# Mutating a nanobody against archaeal ribonuclease VapC

Target, the archaeal ribonuclease VapC: MIAVDSNIWIYYLDPTTEEHEKVKSELERVILSEEILTSTIIWMEVSHYLFKVSRLPRGELGGMIKKLLRLSTLRVADFDFAMLNESLDMLSERYRGRIGGRDATILAMMQDFGVKRIMTHDKGFKGLGLEVIDPV

Starting nanobody: QVQLVESGGGLVQPGGSLRLSCAASGFTLSNYVMSWVRQAPGEGFEWVSSILPLGSVHDGDSAKGRFTTSRDDAKNTLYLQMSNLQPEDTGVYYCATVGRRDGPLGYGSWGQGTQVTVSS

Structure prediction before any mutation:
């Protein structure tokens, strides 16, 4: 199982980005080969960005997001009160000064599922004891 | 009730062509990663190709340049157009959903398969 950060989903769903083709190649290989861990809060971030900046028709964009959320290999975790508390522990204690609030939500999710592999273009995940895959 | 029904197999000469169909019922094909998988006599399963919900197609080594995977959303049907068939393409061809459900190779739902036989 591998976690996939919101920037990867954004590059995959927005074909106008320079990163799109490299991300599409690597992400689709992962979609075919293993279970992907994601969360409701990641997809609110993805949706917020794409509906704000994408040149795609809004109905087409919404349809693409909903199709991806139906993938049988996609594990969508709820961001609940327990995960919020773990995120705050990440920010205040374990990774204090090393990460932002958004990254803490992903690390908490990964900890809850015992996942140590992440696909991301965010350099902030390097040096945290994780296997970081950057397709860009 | 989820079902996948493959058809269009048969006996063909080397160099020939076939079009396989996979009719889905009980779910919408375009919401899933769909794969063609084959099994030669006395061998394991081989991945042939996959089509992703957004329409991207990924081919296995045996399919590159010879087979075309497509989907008709209005008919809820997956296709495999095979050309330049060779005896080593002989086997049972299945369509499957990609998942962690019960089934061979981690695939979710499977059809019964359709036989393709390539011989002179």
């Amino acid at each position: 199982m591998i976690a996939v950060d919101s920037n990867i989903w954004i590059y995959y769903l927005d074909p106008t980005t320079e990163e799109h083709e490299k991300v599409k190649s690597e992400l689709e290989r992962v979609i075919l080969s293993e279970e992907i861990l994601t969360s409701t809060i990641i997809w609110m971030e993805v949706s917020h960005y794409l509906f704000k900046v994408s040149r795609l028709p809004r109905g087409e964009l919404g349809g693409m997001i909903k199709k991806l959320l139906r993938l049988s290999t996609l594990r969508v975790a709820d961001f609940d009160f327990a995960m919020l508390n773990e995120s705050l522990d990440m920010l205040s204690e374990r990774y204090r000064g090393r990460i932002g609030g958004r990254d803490a939500t992903i690390l908490a999710m990964m900890q809850d599922f015992g996942v140590k592999r992440i696909m991301t273009h965010d350099k902030g995940f390097k040096g945290l004891g994780l296997e970081v895959i950057d397709p860009v | 009730q989820v079902q996948l029904v493959e058809s269009g197999g048969g006996l063909v000469q080397p160099g020939g062509s076939l079009r396989l169909s996979c009719a889905a019922s009980g779910f919408t094909l375009s919401n899933y990663v769909m794969s063609w998988v084959r099994q030669a006599p006395g061998e394991g399963f081989e991945w042939v190709s996959s089509i992703l919900p957004l329409g991207s197609v990924h081919d296995g080594d045996s399919a590159k340049g010879r087979f075309t995977t497509s989907r008709d959303d209005a008919k809820n049907t997956l296709y495999l157009q095979m050309s330049n068939l060779q005896p080593e393409d002989t086997g049972v061809y299945y369509c499957a959903t990609v998942g962690r459900r019960d089934g061979p190779l981690g695939y979710g739902s499977w059809g019964q398969g359709t036989q393709v036989t390539v011989s002179s």

The site was mostly helical, taking in target Y12 and L13, a stretch from K24 to S33, and another from M64 to R70. Target loops added M1, E34, E35 and L71 to T73. At the start, the nanobody's CDR2 made most of the contacts, while its CDR1 and CDR3 met target S72.

All structures and binding outcomes here were predicted by computation, and none came from an assay. Residues are numbered sequentially along each chain, without an antibody numbering scheme. Each step was made from, and compared with, the parent sequence, meaning the best design up to that point.

## Step 1: N31D and V98I

N31 in CDR1 grazed target K67, R70 and L71, and V98 in CDR3 had a backbone hydrogen bond to target S72. With both mutated, the model found the nanobody more likely to bind, and it became the parent sequence.

D31 formed a salt bridge with target R70, while I98 kept the backbone bond. The new charge pair was the likeliest reason, although neither mutation was tested alone.

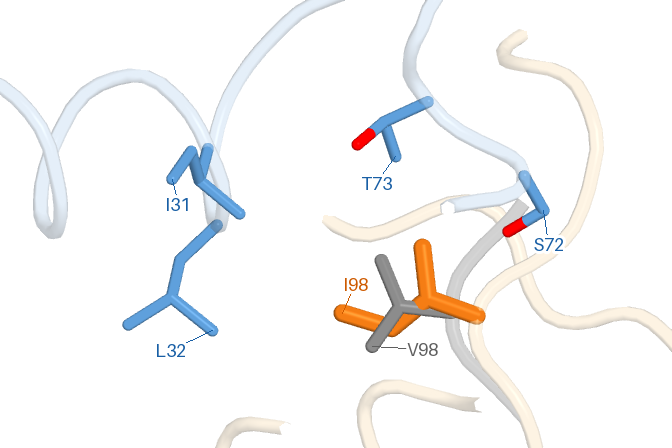
V98I beside target I31, L32, S72 and T73, with the old side chain in gray, the new one in orange and target residues in blue. The close-ups each come from a single predicted structure, whose polar contacts are dashed; the text follows the consensus of the predictions, so the two can differ.

## Step 2: H58W

H58 in CDR2 lay against target E28 and L32 and hydrogen-bonded to E28. Tryptophan raised the predicted likelihood of binding and was kept.

W58 preserved those interactions and also reached target S25 and R29. Its larger ring system probably helped by covering more of the helix while still offering a hydrogen-bond donor.

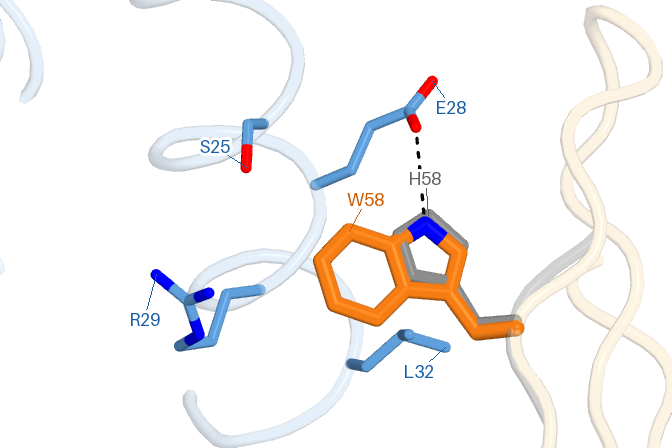
H58W with target S25, E28, R29 and L32.

## Step 3: L54F

L54 in CDR2 sat in a hydrophobic patch formed by target Y12, M64 and L68. The phenylalanine variant was more likely to bind, by the model, and was carried forward.

F54 touched the same residues along with target L13 and K67. A broad aromatic ring seemed to fill this patch more completely than leucine had.

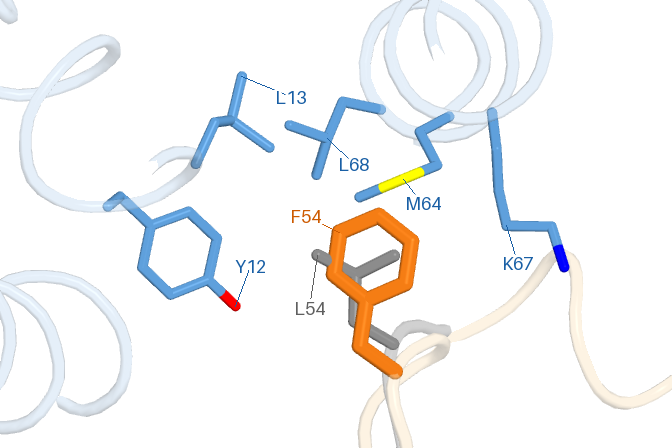
L54F among target Y12, L13, M64, K67 and L68.

## Step 4: D31N, F54L, V57A and W58H

Binder D31 paired with target R70, F54 occupied the hydrophobic patch, and W58 lay along the helix around target E28. V57 in CDR2 had no lasting contact. The model judged this mutant far less likely to bind, so the parent sequence stood.

No reliable pose emerged from which to read new contacts. Giving up the salt bridge and both large aromatic side chains plausibly explained the drop, though V57A may have added to it.

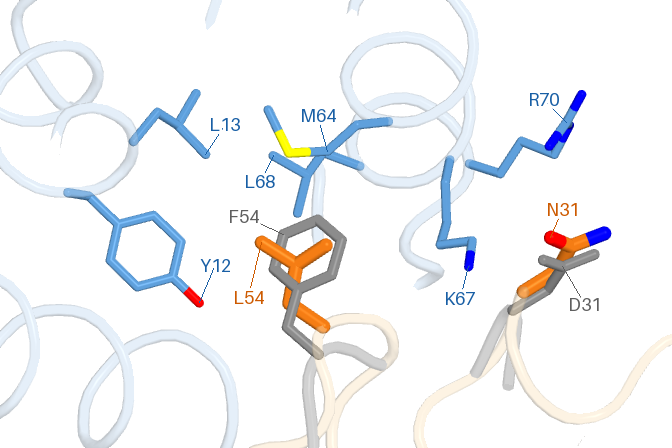
F54L and D31N with target Y12, L13, M64, K67, L68 and R70.

## Step 5: V57A and L105I

Neither V57 in CDR2 nor L105 in CDR3 touched the target consistently. Predicted binding became less likely when both were changed, and the pair was dropped.

A57 still had no steady contact, whereas I105 settled against target S33, E34 and T73. These contacts did not explain the loss. Valine may have supported the shape of CDR2, but the two effects were not separated.

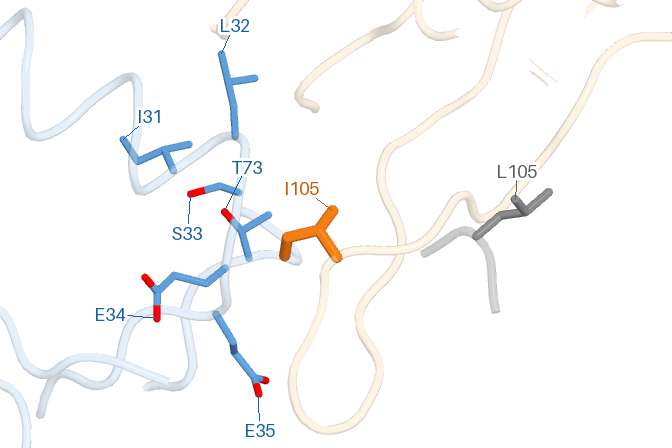
L105I near target S33, E34 and T73, with the old binder laid onto the new pose.

## Step 6: L29F, P53I, G99S and L105I

P53 in CDR2 rested on target L71, and G99 in CDR3 brushed target S72 and T73. Binder L29 and L105 had no regular partners on the target. Together the mutations made binding more likely in the model, and all four entered the parent sequence.

I53 packed against target K67, L68 and L71 and made a backbone hydrogen bond to K67. I105 met target S33, E34, E35 and T73, while F29 had no steady contact and S99 only grazed target S72. Elsewhere, framework D73 gained a salt bridge with target K67, and binder R100 reached target E35.

Replacing proline frees a backbone NH, and isoleucine adds hydrophobic surface, so P53I was a plausible contributor, though credit belonged to the group. L105I had now appeared in both a loss and a gain, leaving its own effect uncertain.

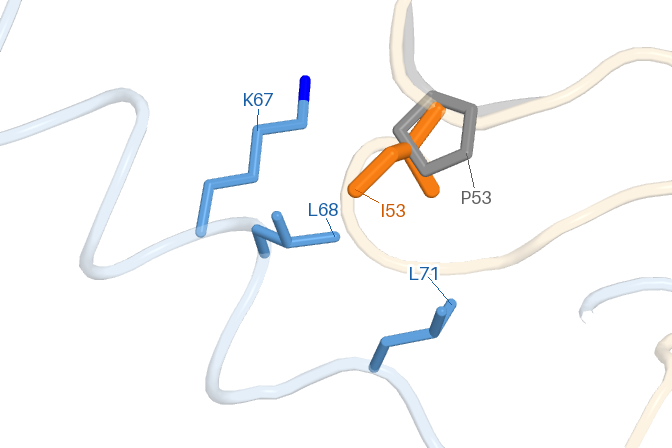
P53I with target K67, L68 and L71.

## Step 7: L52V and S99V

L52 in CDR2 nestled against target E28, I31 and L32, while S99 in CDR3 had only a glancing contact with target S72. The computed chance of binding fell sharply, and neither mutation was kept.

V52 held on to target E28 alone, and V99 skimmed target S72 and T73. Binder G103 gained a backbone hydrogen bond to target E35. Valine at 52 was probably too short to reach the hydrophobic pair I31 and L32 on the target helix, although S99V could have shared the blame.

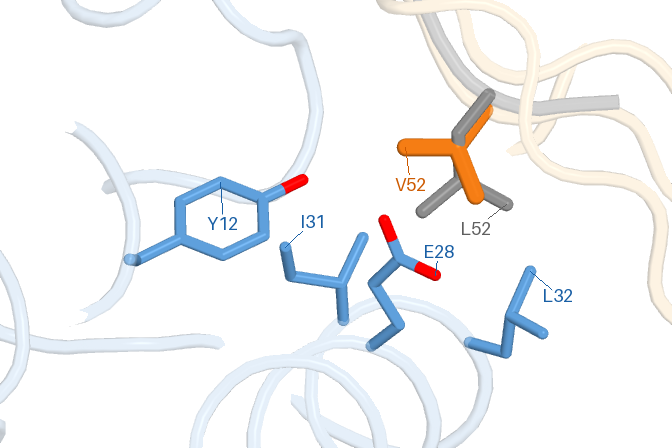
L52V with target Y12, E28, I31 and L32.

## Step 8: S50I

S50 in CDR2 lay against target L32. With isoleucine there, the nanobody was far less likely to bind, by the model, and serine stayed.

The mutant could not be placed on the target with confidence. A hydrophobic side chain might seem a natural partner for leucine, but there may have been no room for a bulky, branched one.

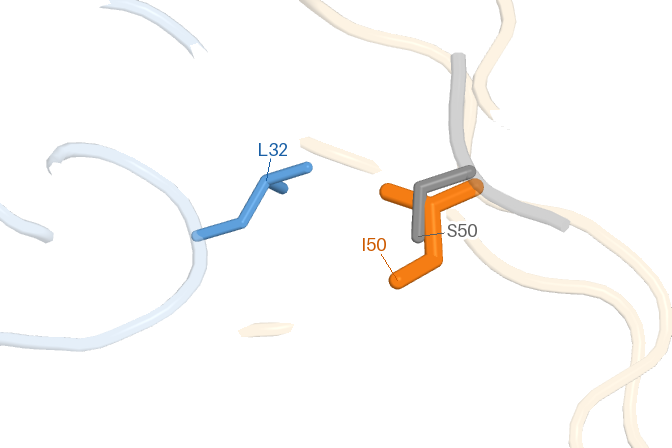
S50I beside target L32.

## Step 9: R100G and P104R

R100 in CDR3 touched target T73 and formed a salt bridge with target E35, but also sat near the positive charge of target R75. Binder P104 had no stable contact. The model rated the double mutant more likely to bind, making it the new parent sequence.

G100 made a backbone-to-backbone hydrogen bond with target S72. Binder G103 gained similar bonds with target M1 and E35, plus a further backbone bond to E35, which R104 only brushed. Glycine may have relieved charge repulsion and let the loop's main chain lie closer, outweighing the lost salt bridge. P104R could also have helped by relaxing the loop.

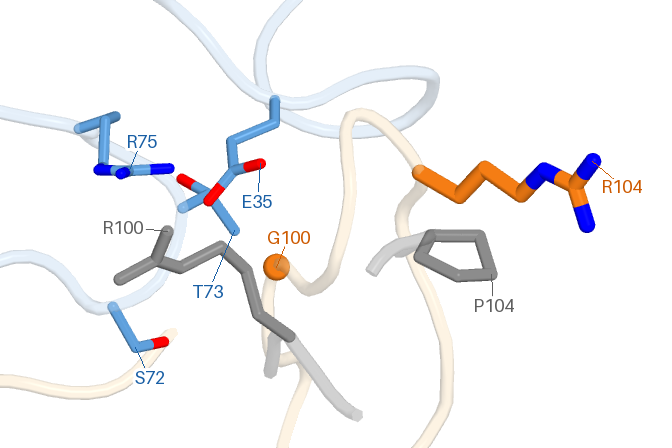
R100G and P104R with target E35, S72, T73 and R75.

## Step 10: S56R and D102H

S56 in CDR2 hydrogen-bonded to both target K24 and E28, and D102 in CDR3 lightly touched target E35. Binding was predicted to be much less likely, and the parent sequence was retained.

R56 formed a salt bridge with target E28 but brought its positive charge close to target K24. Binder W58 lost its hydrogen bond to that glutamate, and H102 remained peripheral. A small neutral hydroxyl can serve neighbors of opposite charge, whereas arginine probably upset this network.

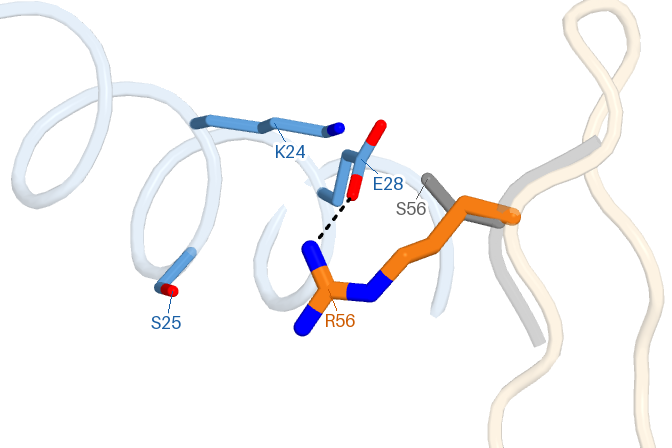
S56R with target K24, S25 and E28.

## Step 11: S50K

Binder S50, still against target L32, was changed to lysine. This lowered the modelled likelihood of binding and was not adopted.

K50 kept the leucine contact, but binder S30 lost a backbone hydrogen bond to target K67. A change so far from the mutation suggested that extra bulk had shifted the nanobody. Lysine's flexibility may explain why it cost less than isoleucine.

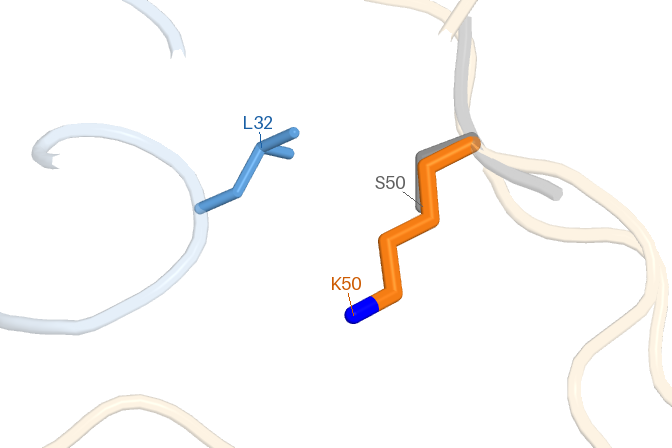
S50K beside target L32.

## Step 12: R101P

R101 in CDR3 made only passing contact with target E35. By the model, the proline variant was less likely to bind, so arginine remained.

P101 packed against target L32, and binder I98 reached target T73. However, the backbone bonds from I98 to target S72 and from G103 to target M1 disappeared, as did the contact of L52 with target I31. Proline probably bent the loop away from its hydrogen-bonding shape.

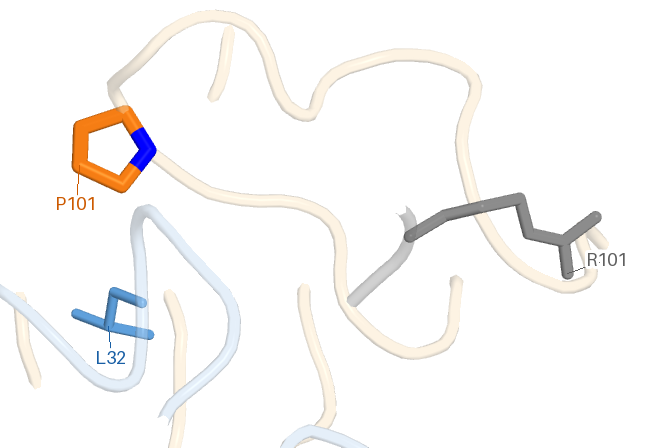
R101P near target L32, with the old binder superimposed on the new pose.

## Step 13: I53T and D102A

Binder I53 rested on target K67 and L68, while D102 skirted target E35. The mutant came out far less likely to bind in the prediction and was set aside.

T53 touched target L71 instead, and A102 stayed marginal. Binder S30 lost its backbone bond to target K67, while D31 gained one with the backbone of target S72. The smaller, polar threonine probably suited the hydrophobic surface poorly, though it was not tested apart from D102A.

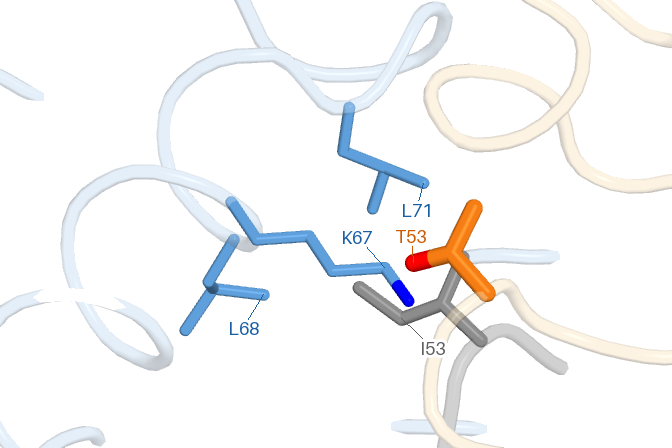
I53T with target K67, L68 and L71.

## Step 14: S50Y, S99Y, G100D and R101N

Binder S50 touched target L32, and G100 bonded to the backbone of target S72. S99 grazed target S72 and T73, as R101 did target E35. The model's likelihood of binding dropped steeply, leaving the parent sequence unchanged.

D100 pressed against target E35 and T73, putting two negative charges together, and binder G103 lost its bonds to target M1 and E35. Y50 still met target L32, while Y99 and N101 made little or no contact. Repulsion and the loss of glycine's flexibility were likely causes, perhaps compounded by bulk at position 50.

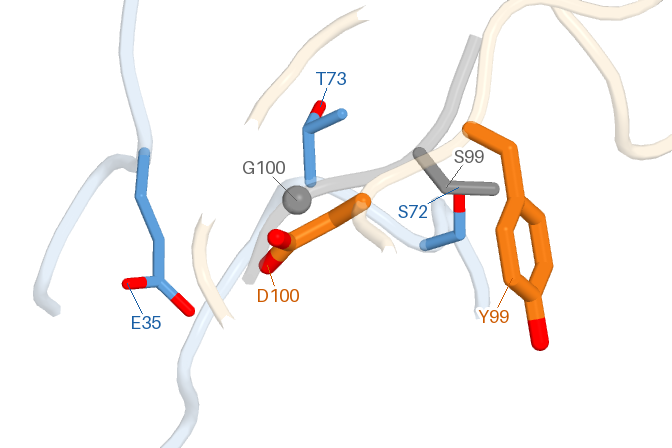
G100D and S99Y with target E35, S72 and T73.

## Step 15: V33I and I98D

V33 in CDR1 lightly touched target I31, L32 and L71, and I98 held its backbone bond to target S72. This pair left the nanobody much less likely to bind, by the model, and was discarded.

I33 packed against target L32 and L71, and D98 hydrogen-bonded to target S72. Yet binder L52 lost target I31, and the bonds from S56 to target K24 and from G103 to target M1 broke. Such scattered losses suggested a shifted fit, caused by crowding at 33, a poorly accommodated charge at 98, or both.

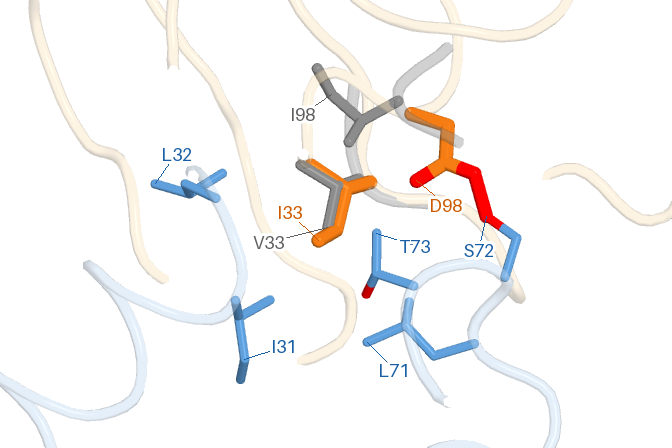
V33I and I98D with target I31, L32, L71, S72 and T73.

## Step 16: R101Y and D102M

R101 and D102 in CDR3 each had only slight contact with target E35. The model found the mutant about as likely to bind as the parent sequence, which was kept.

Y101 and M102 likewise just brushed that glutamate, so these side chains appeared to matter little. That supported a backbone explanation for R101P, and pointed to S56R and I53T as the main liabilities in steps 10 and 13.

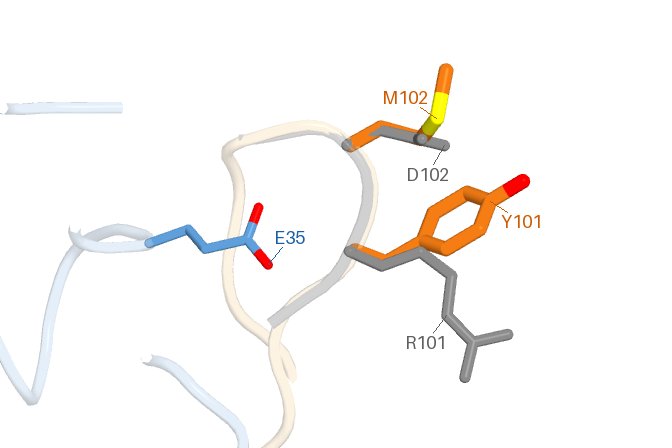
R101Y and D102M beside target E35.

## The final design

The best design came from step 9 and was far more likely to bind than the starting nanobody, by the model. It carried L29F, N31D, P53I, L54F, H58W, V98I, G99S, R100G, P104R and L105I, and its interface was predicted with confidence.

Final sequence: QVQLVESGGGLVQPGGSLRLSCAASGFTFSDYVMSWVRQAPGEGFEWVSSILIFGSVWDGDSAKGRFTTSRDDAKNTLYLQMSNLQPEDTGVYYCATISGRDGRIGYGSWGQGTQVTVSS

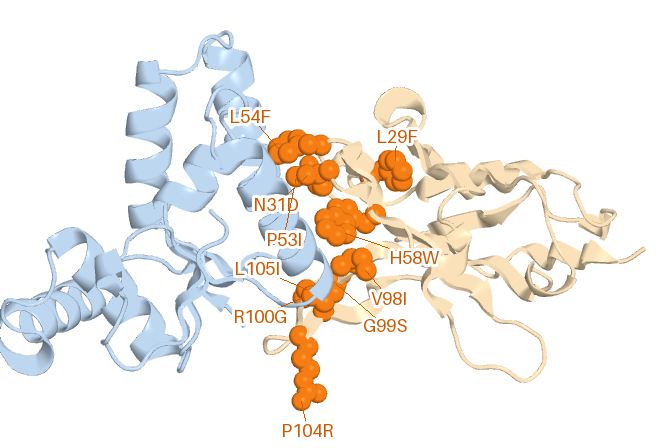
The final complex, with the target in pale blue, the binder in pale orange and side chains that differ from the start as orange spheres.

## What this target wants from a binder

The predictions favored a hydrophobic CDR2 spread across the target's helices. That meant aliphatic side chains with enough reach, L52 on target I31 and L32 and I53 on target K67 and L68. It also meant large aromatics, F54 in the patch of target Y12, M64 and L68, and W58 along target S25 to L32. Small serines suited position 50, against target L32, and position 56, between target K24 and E28.

Around that core, the favored design paired acidic D31 and D73 with target R70 and K67, respectively. CDR3 worked mainly through its backbone, with I98 and G100 bonding to target S72 and G103 to target M1 and E35, while I105 added packing. Binder positions 101 and 102 tolerated quite different side chains.

The predictions disfavored larger residues at binder position 50 and proline at 101. On the less direct evidence of combined mutations, they also disfavored a shorter side chain at 52, a polar one at 53, arginine at 56, aspartate at 100, and I98D together with V33I. A new contact seldom made up for disturbing the existing packing and hydrogen bonds.